# Side-chain changes in a minibinder against FliW

The target was the flagellar assembly factor FliW from Actinomycetota.

Target sequence: MSDNDGIAMDTDLPPDHRGAVMELPDGIPGLTTETRFVLSSVAPDAPEDSLFQLLTCLDDDTSLVVTQPWNFFADYAPDIDDGELEQLGITSPEDLVLFCPVTLDSQAGCVYVNLLGPFVVNGQSMVGRQVVLTDRDWPVRARVDLSAL

Starting minibinder: MKKMNFEIIGPFVPRDEDDNIIYSFRILLENGTKLLGEAIFPKDDGKDFDVLAYLIFENGDLEYVELTDEEYKDIKEFLSFIFYLR

Structure prediction before any mutation:
Amino acid sequence: MSDNDGIAMDTDLPPDHRGAVMELPDGIPGLTTETRFVLSSVAPDAPEDSLFQLLTCLDDDTSLVVTQPWNFFADYAPDIDDGELEQLGITSPEDLVLFCPVTLDSQAGCVYVNLLGPFVVNGQSMVGRQVVLTDRDWPVRARVDLSAL
Amino acid sequence: MKKMNFEIIGPFVPRDEDDNIIYSFRILLENGTKLLGEAIFPKDDGKDFDVLAYLIFENGDLEYVELTDEEYKDIKEFLSFIFYLR
């Protein structure tokens, strides 16, 4: 509510990461090999604390709904391999940006969150990768019933 | 699990279209029919968005599809959850 210049307050994702170009050198495996993306509001008038955002490719028509998984799964505790963090230059928790792909199912009135395949991004460089976690059998399609919220 | 009824295809870059900001998405019906959906946000007051749907033909032409009241309501409600849930 109180804000400076109408910039969205950083509760889940820092406002300075929205609209900035994010580079995924490996693309999104199975979806696109293009590497330049923007993380933006899911709607132009979405509230600052909206649970969903869009990850949009600049070079093709790929678009993906994403969320910070803790919005729905408070016990989510991914153990990201140290080699992955090192390759991304993530040396402290303040540099880590994490969000998960979301699939929509309007007939079932739900969304599915891919807890196995988060995007891990260095918040300083804006370089990231979609990683496949190996520490646990996290669900690929963790269900969230929208009507129960 | 059923196939998704629709996927959201966001804008490549946020773009103004005269008096609106438009978000495109795809609607995949249970019978396999693909529609182009548009969520249309008026710039004037930023109030309620509208939804339009179109058939996409092989040559790229679009034909407006008039949604039933129930279809429109269902799509609007679902999108409103996605857009505004907090």

All structures were computed, and every statement about binding rests on a predicted score for the interface, not on a measurement.

## The fourth strand and the helix

The first mutant combined p.Glu30Gln and p.Phe41Met, and predicted affinity fell relative to the starting design, which remained the template. Position 30, in a loop, made no lasting contact with FliW in either form. Phe41, on the binder's fourth strand, had rested against target Ala43, Pro44 and Asp45, whereas methionine reached only Ala43. Binder Tyr23 also lost Ala43, and new contacts near the binder's N-terminus did not compensate. A flexible chain may cover this target loop less well than a flat ring.

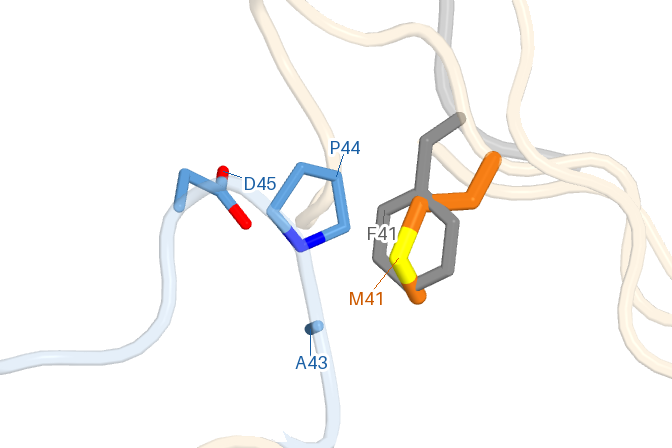
The p.Phe41Met change beside target Ala43, Pro44 and Asp45, with the old side chain in gray, the new one in orange and target residues in blue. The close-ups each come from a single predicted structure, whose polar contacts are dashed; the text counts only contacts that most of the models share.

A mutant carrying p.Ile21Leu, p.Ile82Leu and p.Phe83Tyr was far inferior by the score, and no reliable complex was modelled. In the template, Ile21 on the third strand lay against target Pro44. In the helix, Ile82 met target Phe52 and Leu104, and Phe83 met Val42 and Ala43. These nonpolar contacts may be sensitive to altered branching or an added hydroxyl, but the effects could not be separated.

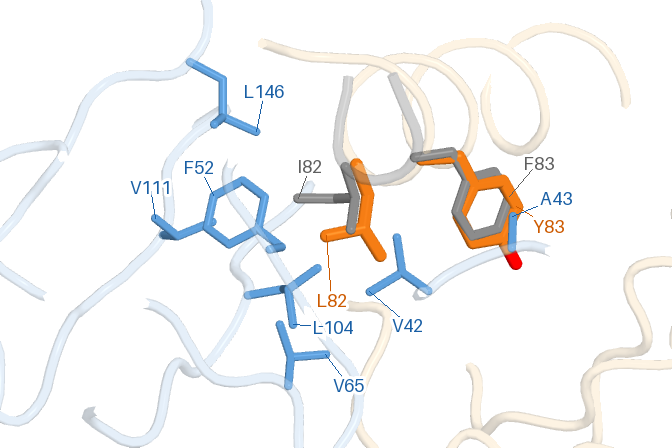
The p.Ile82Leu and p.Phe83Tyr changes among target residues including Val42, Ala43, Phe52 and Leu104.

With p.Ile21Met, p.Tyr23Met and p.Phe78Glu, predicted affinity fell steeply and the binder could not be placed with confidence. Besides altering the residue next to target Pro44, this mutant lost two aromatic rings. Tyr23, on the third strand, had spanned target Val42, Ala43, Pro44 and Leu54, while Phe78, in the helix, had lain against Leu104, Asp105, Ser106 and Leu146. A carboxylate would be expected to fit poorly between leucines and near an aspartate, although any of the changes could have contributed.

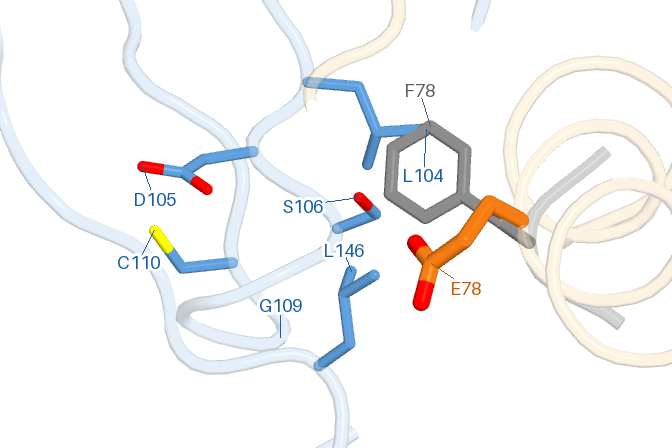
The p.Phe78Glu change beside target Leu104, Asp105, Ser106 and Leu146.

The single change p.Phe78Gln was strongly disfavored by the calculation, again leaving the binding mode unresolved. Glutamine is neutral, so added charge was not needed for a large loss at this position. The likelier cause was removal of the broad, nonpolar ring that had covered target Leu104 and Leu146.

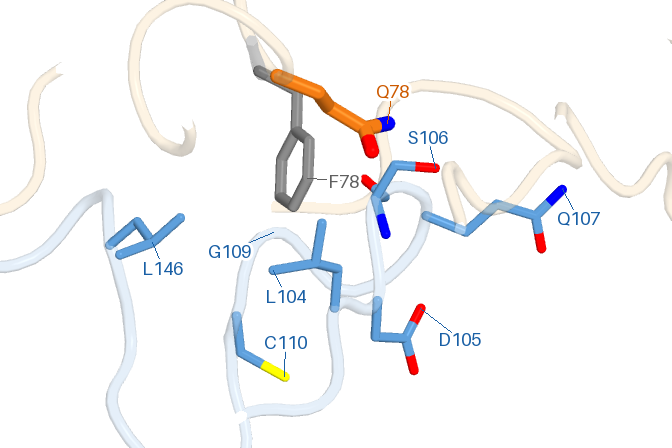
The p.Phe78Gln change, overlaid on the template's pose, near target Leu104, Asp105, Ser106 and Leu146.

For p.Met4Tyr, p.Gly10Thr and p.Tyr84Ile together, the score was far inferior and the docking uncertain. Met4 had made no persistent target contact, but the backbone of Gly10, in a loop, had hydrogen-bonded to target Ser63. Tyr84, at the end of the helix, had hydrogen-bonded to target Asp45 and leaned on Asp45 and Ala46. Isoleucine lacks the hydroxyl for that bond, and threonine may have restricted the glycine loop; either could explain the result.

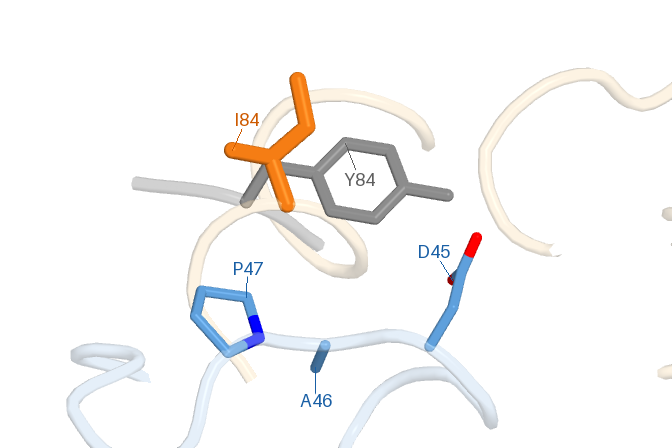
The p.Tyr84Ile change, overlaid on the template's pose, near target Asp45, Ala46 and Pro47.

Pairing p.Lys2Arg with p.Tyr84His also made predicted affinity fall sharply, with no dependable model of the complex. Lys2 had no regular partner on FliW, which made position 84 the more plausible cause. Histidine can donate a hydrogen bond, but it is shorter than tyrosine and may not have reached target Asp45 in the same way.

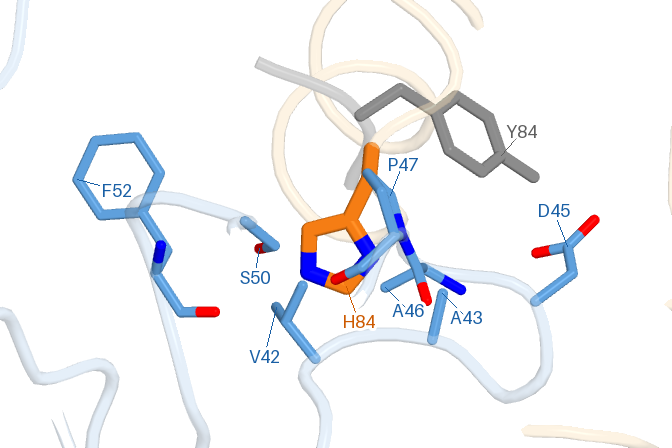
The p.Tyr84His change, overlaid on the template's pose, with target residues including Asp45, Ala46 and Pro47.

The p.Lys34Glu mutant was favored by the calculation and became the template. Neither lysine nor glutamate at this fourth-strand position engaged the target consistently. Elsewhere, binder Met1 gained contact with target Gly109 and binder Pro11 with Ser63, while binder Glu7 approached the similarly charged Asp105. The charge reversal presumably acted indirectly, since these contacts offered no clear explanation.

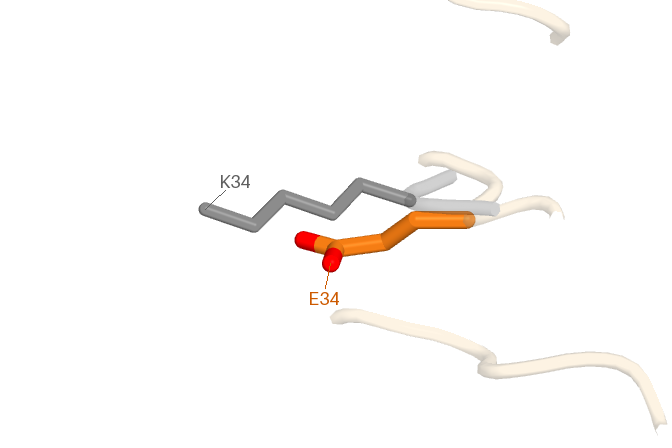
The p.Lys34Glu change, with no target residue near enough to be drawn.

Combining p.Pro14Thr, p.Phe78Asn and p.Ile82Tyr gave a mutant far inferior by the score to this template, and its placement was unreliable. Binder Pro14, on the second strand, had touched target Thr56. Asparagine at 78 removed the ring from the Leu104 and Leu146 surface, as glutamine had, and tyrosine at 82 may have been too bulky beside target Phe52 and Leu104. The loss agreed with the earlier Phe78 results without isolating that position.

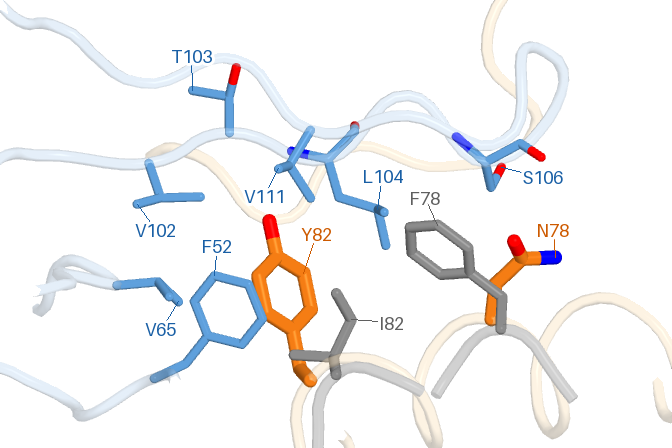
The p.Ile82Tyr and p.Phe78Asn changes near target residues including Phe52, Val65, Leu104 and Ser106.

On its own, p.Phe83His caused a large fall in predicted affinity, and no convincing complex emerged. Phe83 had covered target Val42 and Ala43, whose side chains offer no hydrogen-bonding partner to an imidazole. Together with the earlier mutant containing Tyr83, this suggested a preference for a wholly nonpolar ring.

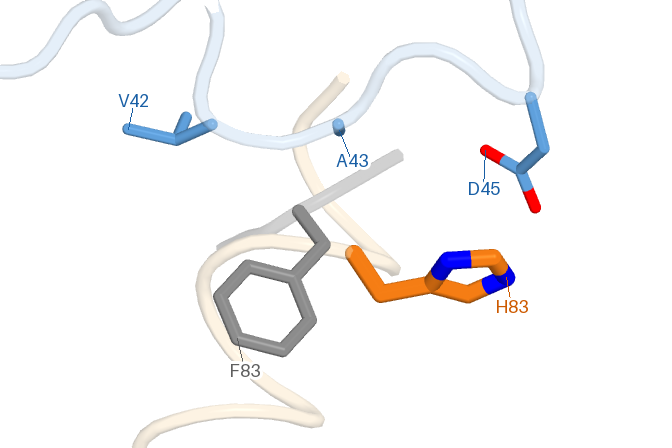
The p.Phe83His change beside target Val42, Ala43 and Asp45.

The calculation strongly disfavored p.Phe41Met with p.Tyr84Asp and produced no trustworthy arrangement of the chains. Both original rings had contacted the target loop around Asp45. Because the first mutant had stayed docked with Met41, suspicion fell mainly on Asp84, which replaced a hydrogen-bond donor to target Asp45 with a short side chain likely to repel it.

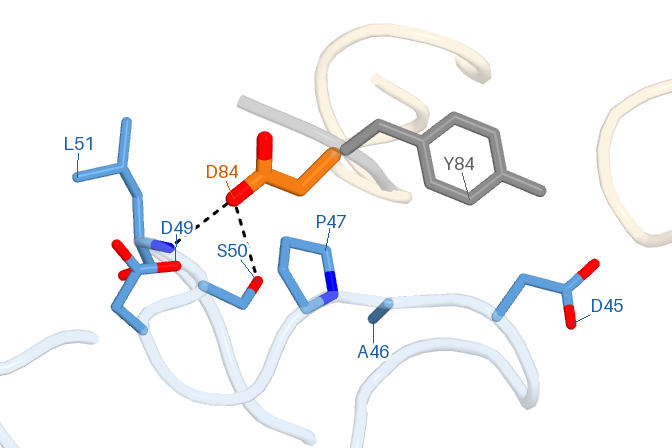
The p.Tyr84Asp change near target residues including Asp45, Ala46, Pro47 and Asp49.

Predicted affinity fell with p.Phe41Leu alone. Leucine kept target Ala43 and Pro44 but not Asp45. Binder Tyr23 lost Ala43 and moved its hydrogen bond from the backbone of target Ser41 to that of Val42, and binder Phe12 lost target Val65. The backbone of binder Gly46 gained a hydrogen bond to target Asp45, but the binder's own Asp45 also drew near that acid. As with methionine, loss of the ring appeared to unsettle the neighboring packing.

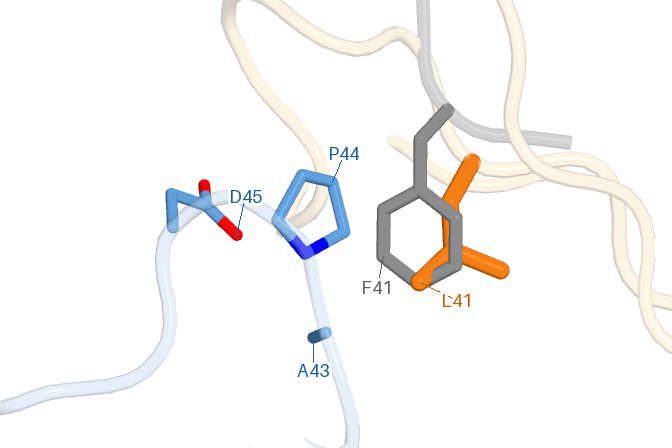
The p.Phe41Leu change beside target Ala43, Pro44 and Asp45.

## The N-terminal strands and their connecting loop

With p.Lys3Glu and p.Glu7Asp, predicted affinity was essentially unchanged, and the template was kept. Position 3 gave up a marginal contact with target Gln107, and binder Met1 lost Gly109. On the first strand, Asp7 hydrogen-bonded to the backbone of Gln107, a residue that Glu7 had simply rested against. Shortening the acid did not remove its proximity to target Asp105, and the small gains and losses may have cancelled.

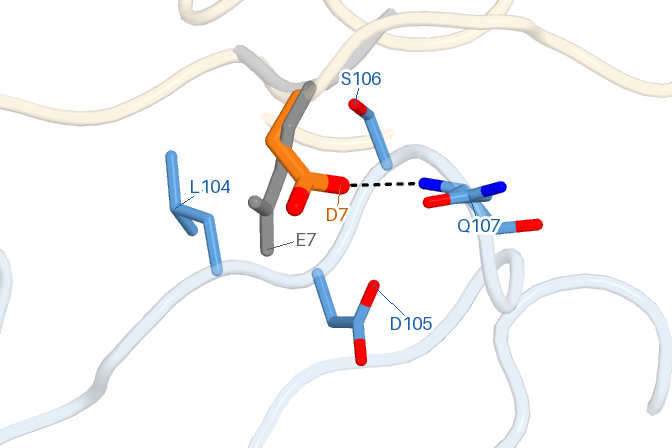
The p.Glu7Asp change beside target Leu104, Asp105, Ser106 and Gln107.

The mutant bearing p.Phe12Glu and p.Leu85Glu was far inferior by the score. In the current template, Phe12, in the loop after the first strand, lay on target Leu54, Val65 and Leu104 and made a backbone hydrogen bond to Ser63. Glu12 lost all of this and sat near the like charge of target Asp61. Near the C-terminus, Glu85 retained both the packing and the backbone hydrogen bond with target Leu51 but lost Leu149. Binder Pro11 took over contacts with Leu54 and Ser63 without rescuing the score. The contacts pointed mostly to position 12, though both changes put charge against nonpolar surface.

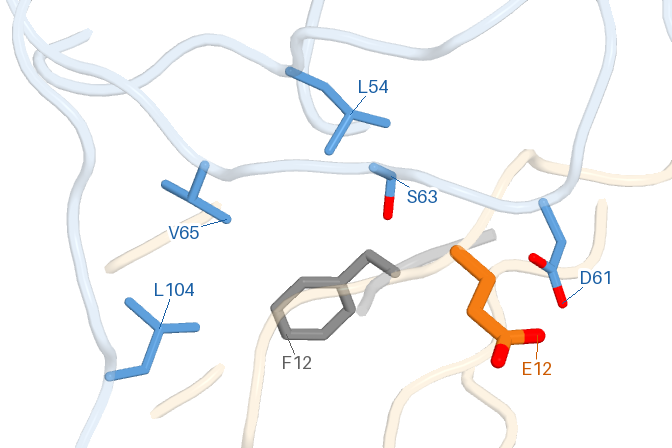
The p.Phe12Glu change among target Leu54, Asp61, Ser63, Val65 and Leu104.

Predicted affinity rose with p.Phe6Leu and p.Asp16Asn, and both were carried into the next template. Leu6, like Phe6, only grazed target Ser106 and Gln107. On the second strand, Asp16 had lacked a stable partner, whereas Asn16 settled against target Asp12; binder Met1 meanwhile lost Gly109. Removing a negative charge may have eased the approach to this acidic part of FliW, although neither change was tested alone.

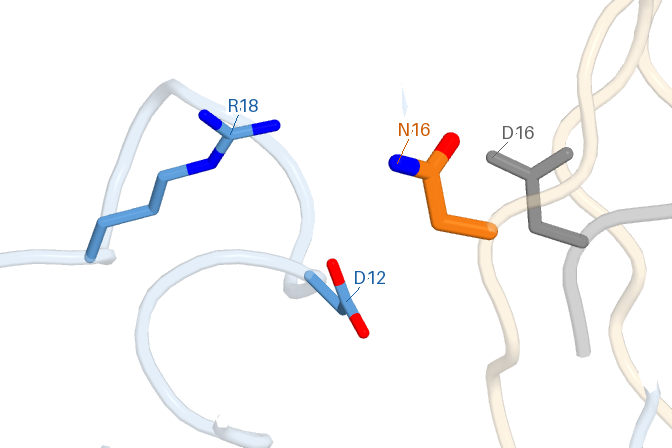
The p.Asp16Asn change near target Asp12 and Arg18.

A mutant with p.Ile9Leu, p.Pro11Asn and p.Phe81Lys was superior by the score and replaced the template. Position 9 stayed clear of the target, and Asn11 touched target Ser63 more lightly than proline had. In the helix, Lys81 rested on target Leu146, which Phe81 had only brushed, perhaps using the nonpolar stem of its side chain. Binder Glu7 gained contact with target Asp105 and hydrogen bonds to Ser106, including its backbone, while binder Phe41 lost target Asp45. A better-seated first strand may have helped, but no single change could be credited.

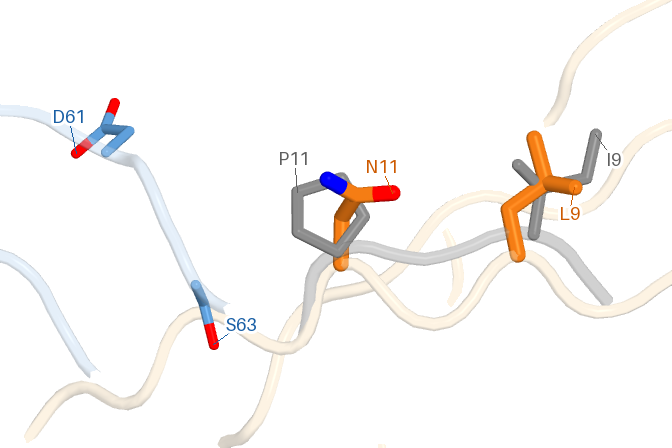
The p.Pro11Asn and p.Ile9Leu changes near target Asp61 and Ser63.

## The C-terminal tail

The p.Arg86Tyr mutant was disfavored by the calculation and was not retained. Tyrosine still lay against target Pro47 and Asp49, but could not form the salt bridge that arginine had made with Asp49. Binder Tyr23 also lost its hydrogen bond to the backbone of target Val42, and binder Leu85 lost Leu146. Packing alone apparently did not make up for the positive charge.

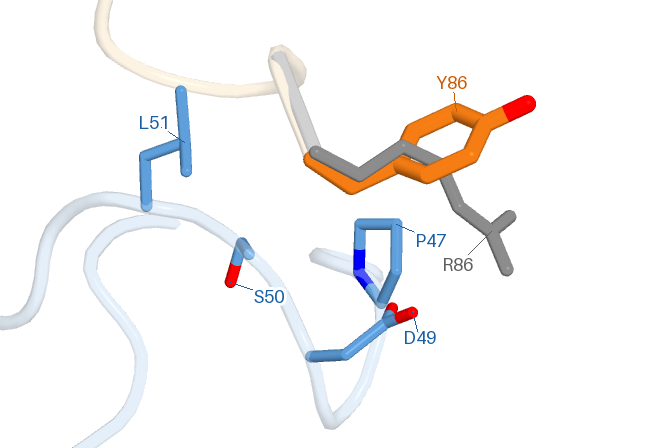
The p.Arg86Tyr change beside target Pro47, Asp49, Ser50 and Leu51.

## The overall interface

The best design carried p.Phe6Leu, p.Ile9Leu, p.Pro11Asn, p.Asp16Asn, p.Lys34Glu and p.Phe81Lys. It was far superior to the starting design by the score, and its interface was predicted with confidence.

Final minibinder: MKKMNLEILGNFVPRNEDDNIIYSFRILLENGTELLGEAIFPKDDGKDFDVLAYLIFENGDLEYVELTDEEYKDIKEFLSKIFYLR

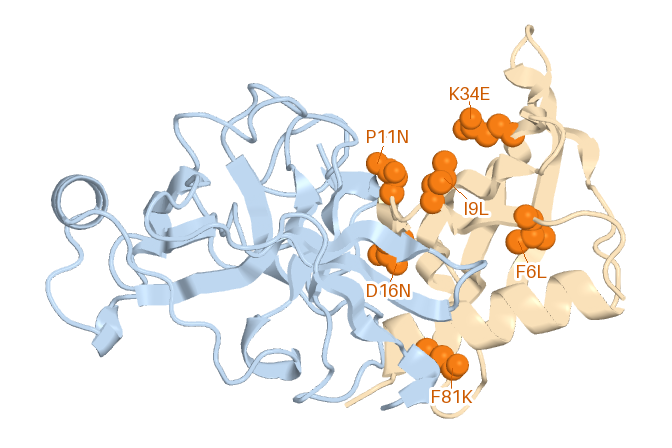
The final complex, with the target in pale blue, the binder in pale orange and side chains that differ from the start as orange spheres.

The predictions favored a binder that covered FliW's nonpolar surfaces with aromatic rings. Single changes supported Phe78 against target Leu104 and Leu146, Phe83 against Val42 and Ala43, and Phe41 against Ala43 and Pro44. Combined changes gave less direct support to Phe12 on target Leu54, Val65 and Leu104, and to Tyr23 on Val42 to Pro44 and Leu54. The same held for the aliphatic residues: Ile21 on target Pro44, Ile82 on Phe52 and Leu104, and Leu85 on Leu51.

Around these surfaces, the calculation favored partners suited to the target's aspartates: a positive Arg86 for Asp49 and, less certainly, a long hydrogen-bonding Tyr84 for Asp45 and a neutral Asn16 beside Asp12. Binder residues 6 to 8 hydrogen-bonded along target Ser106 and Gln107, where an acid at position 7 was tolerated despite nearby Asp105. The changes to avoid, by these predictions, were polar or acidic replacements at positions 12, 78 and 83, shorter side chains at 84, and loss of the ring at 41 or the charge at 86. The predicted gains came from changes at the margins of the interface or outside it, with the central side chains left in place.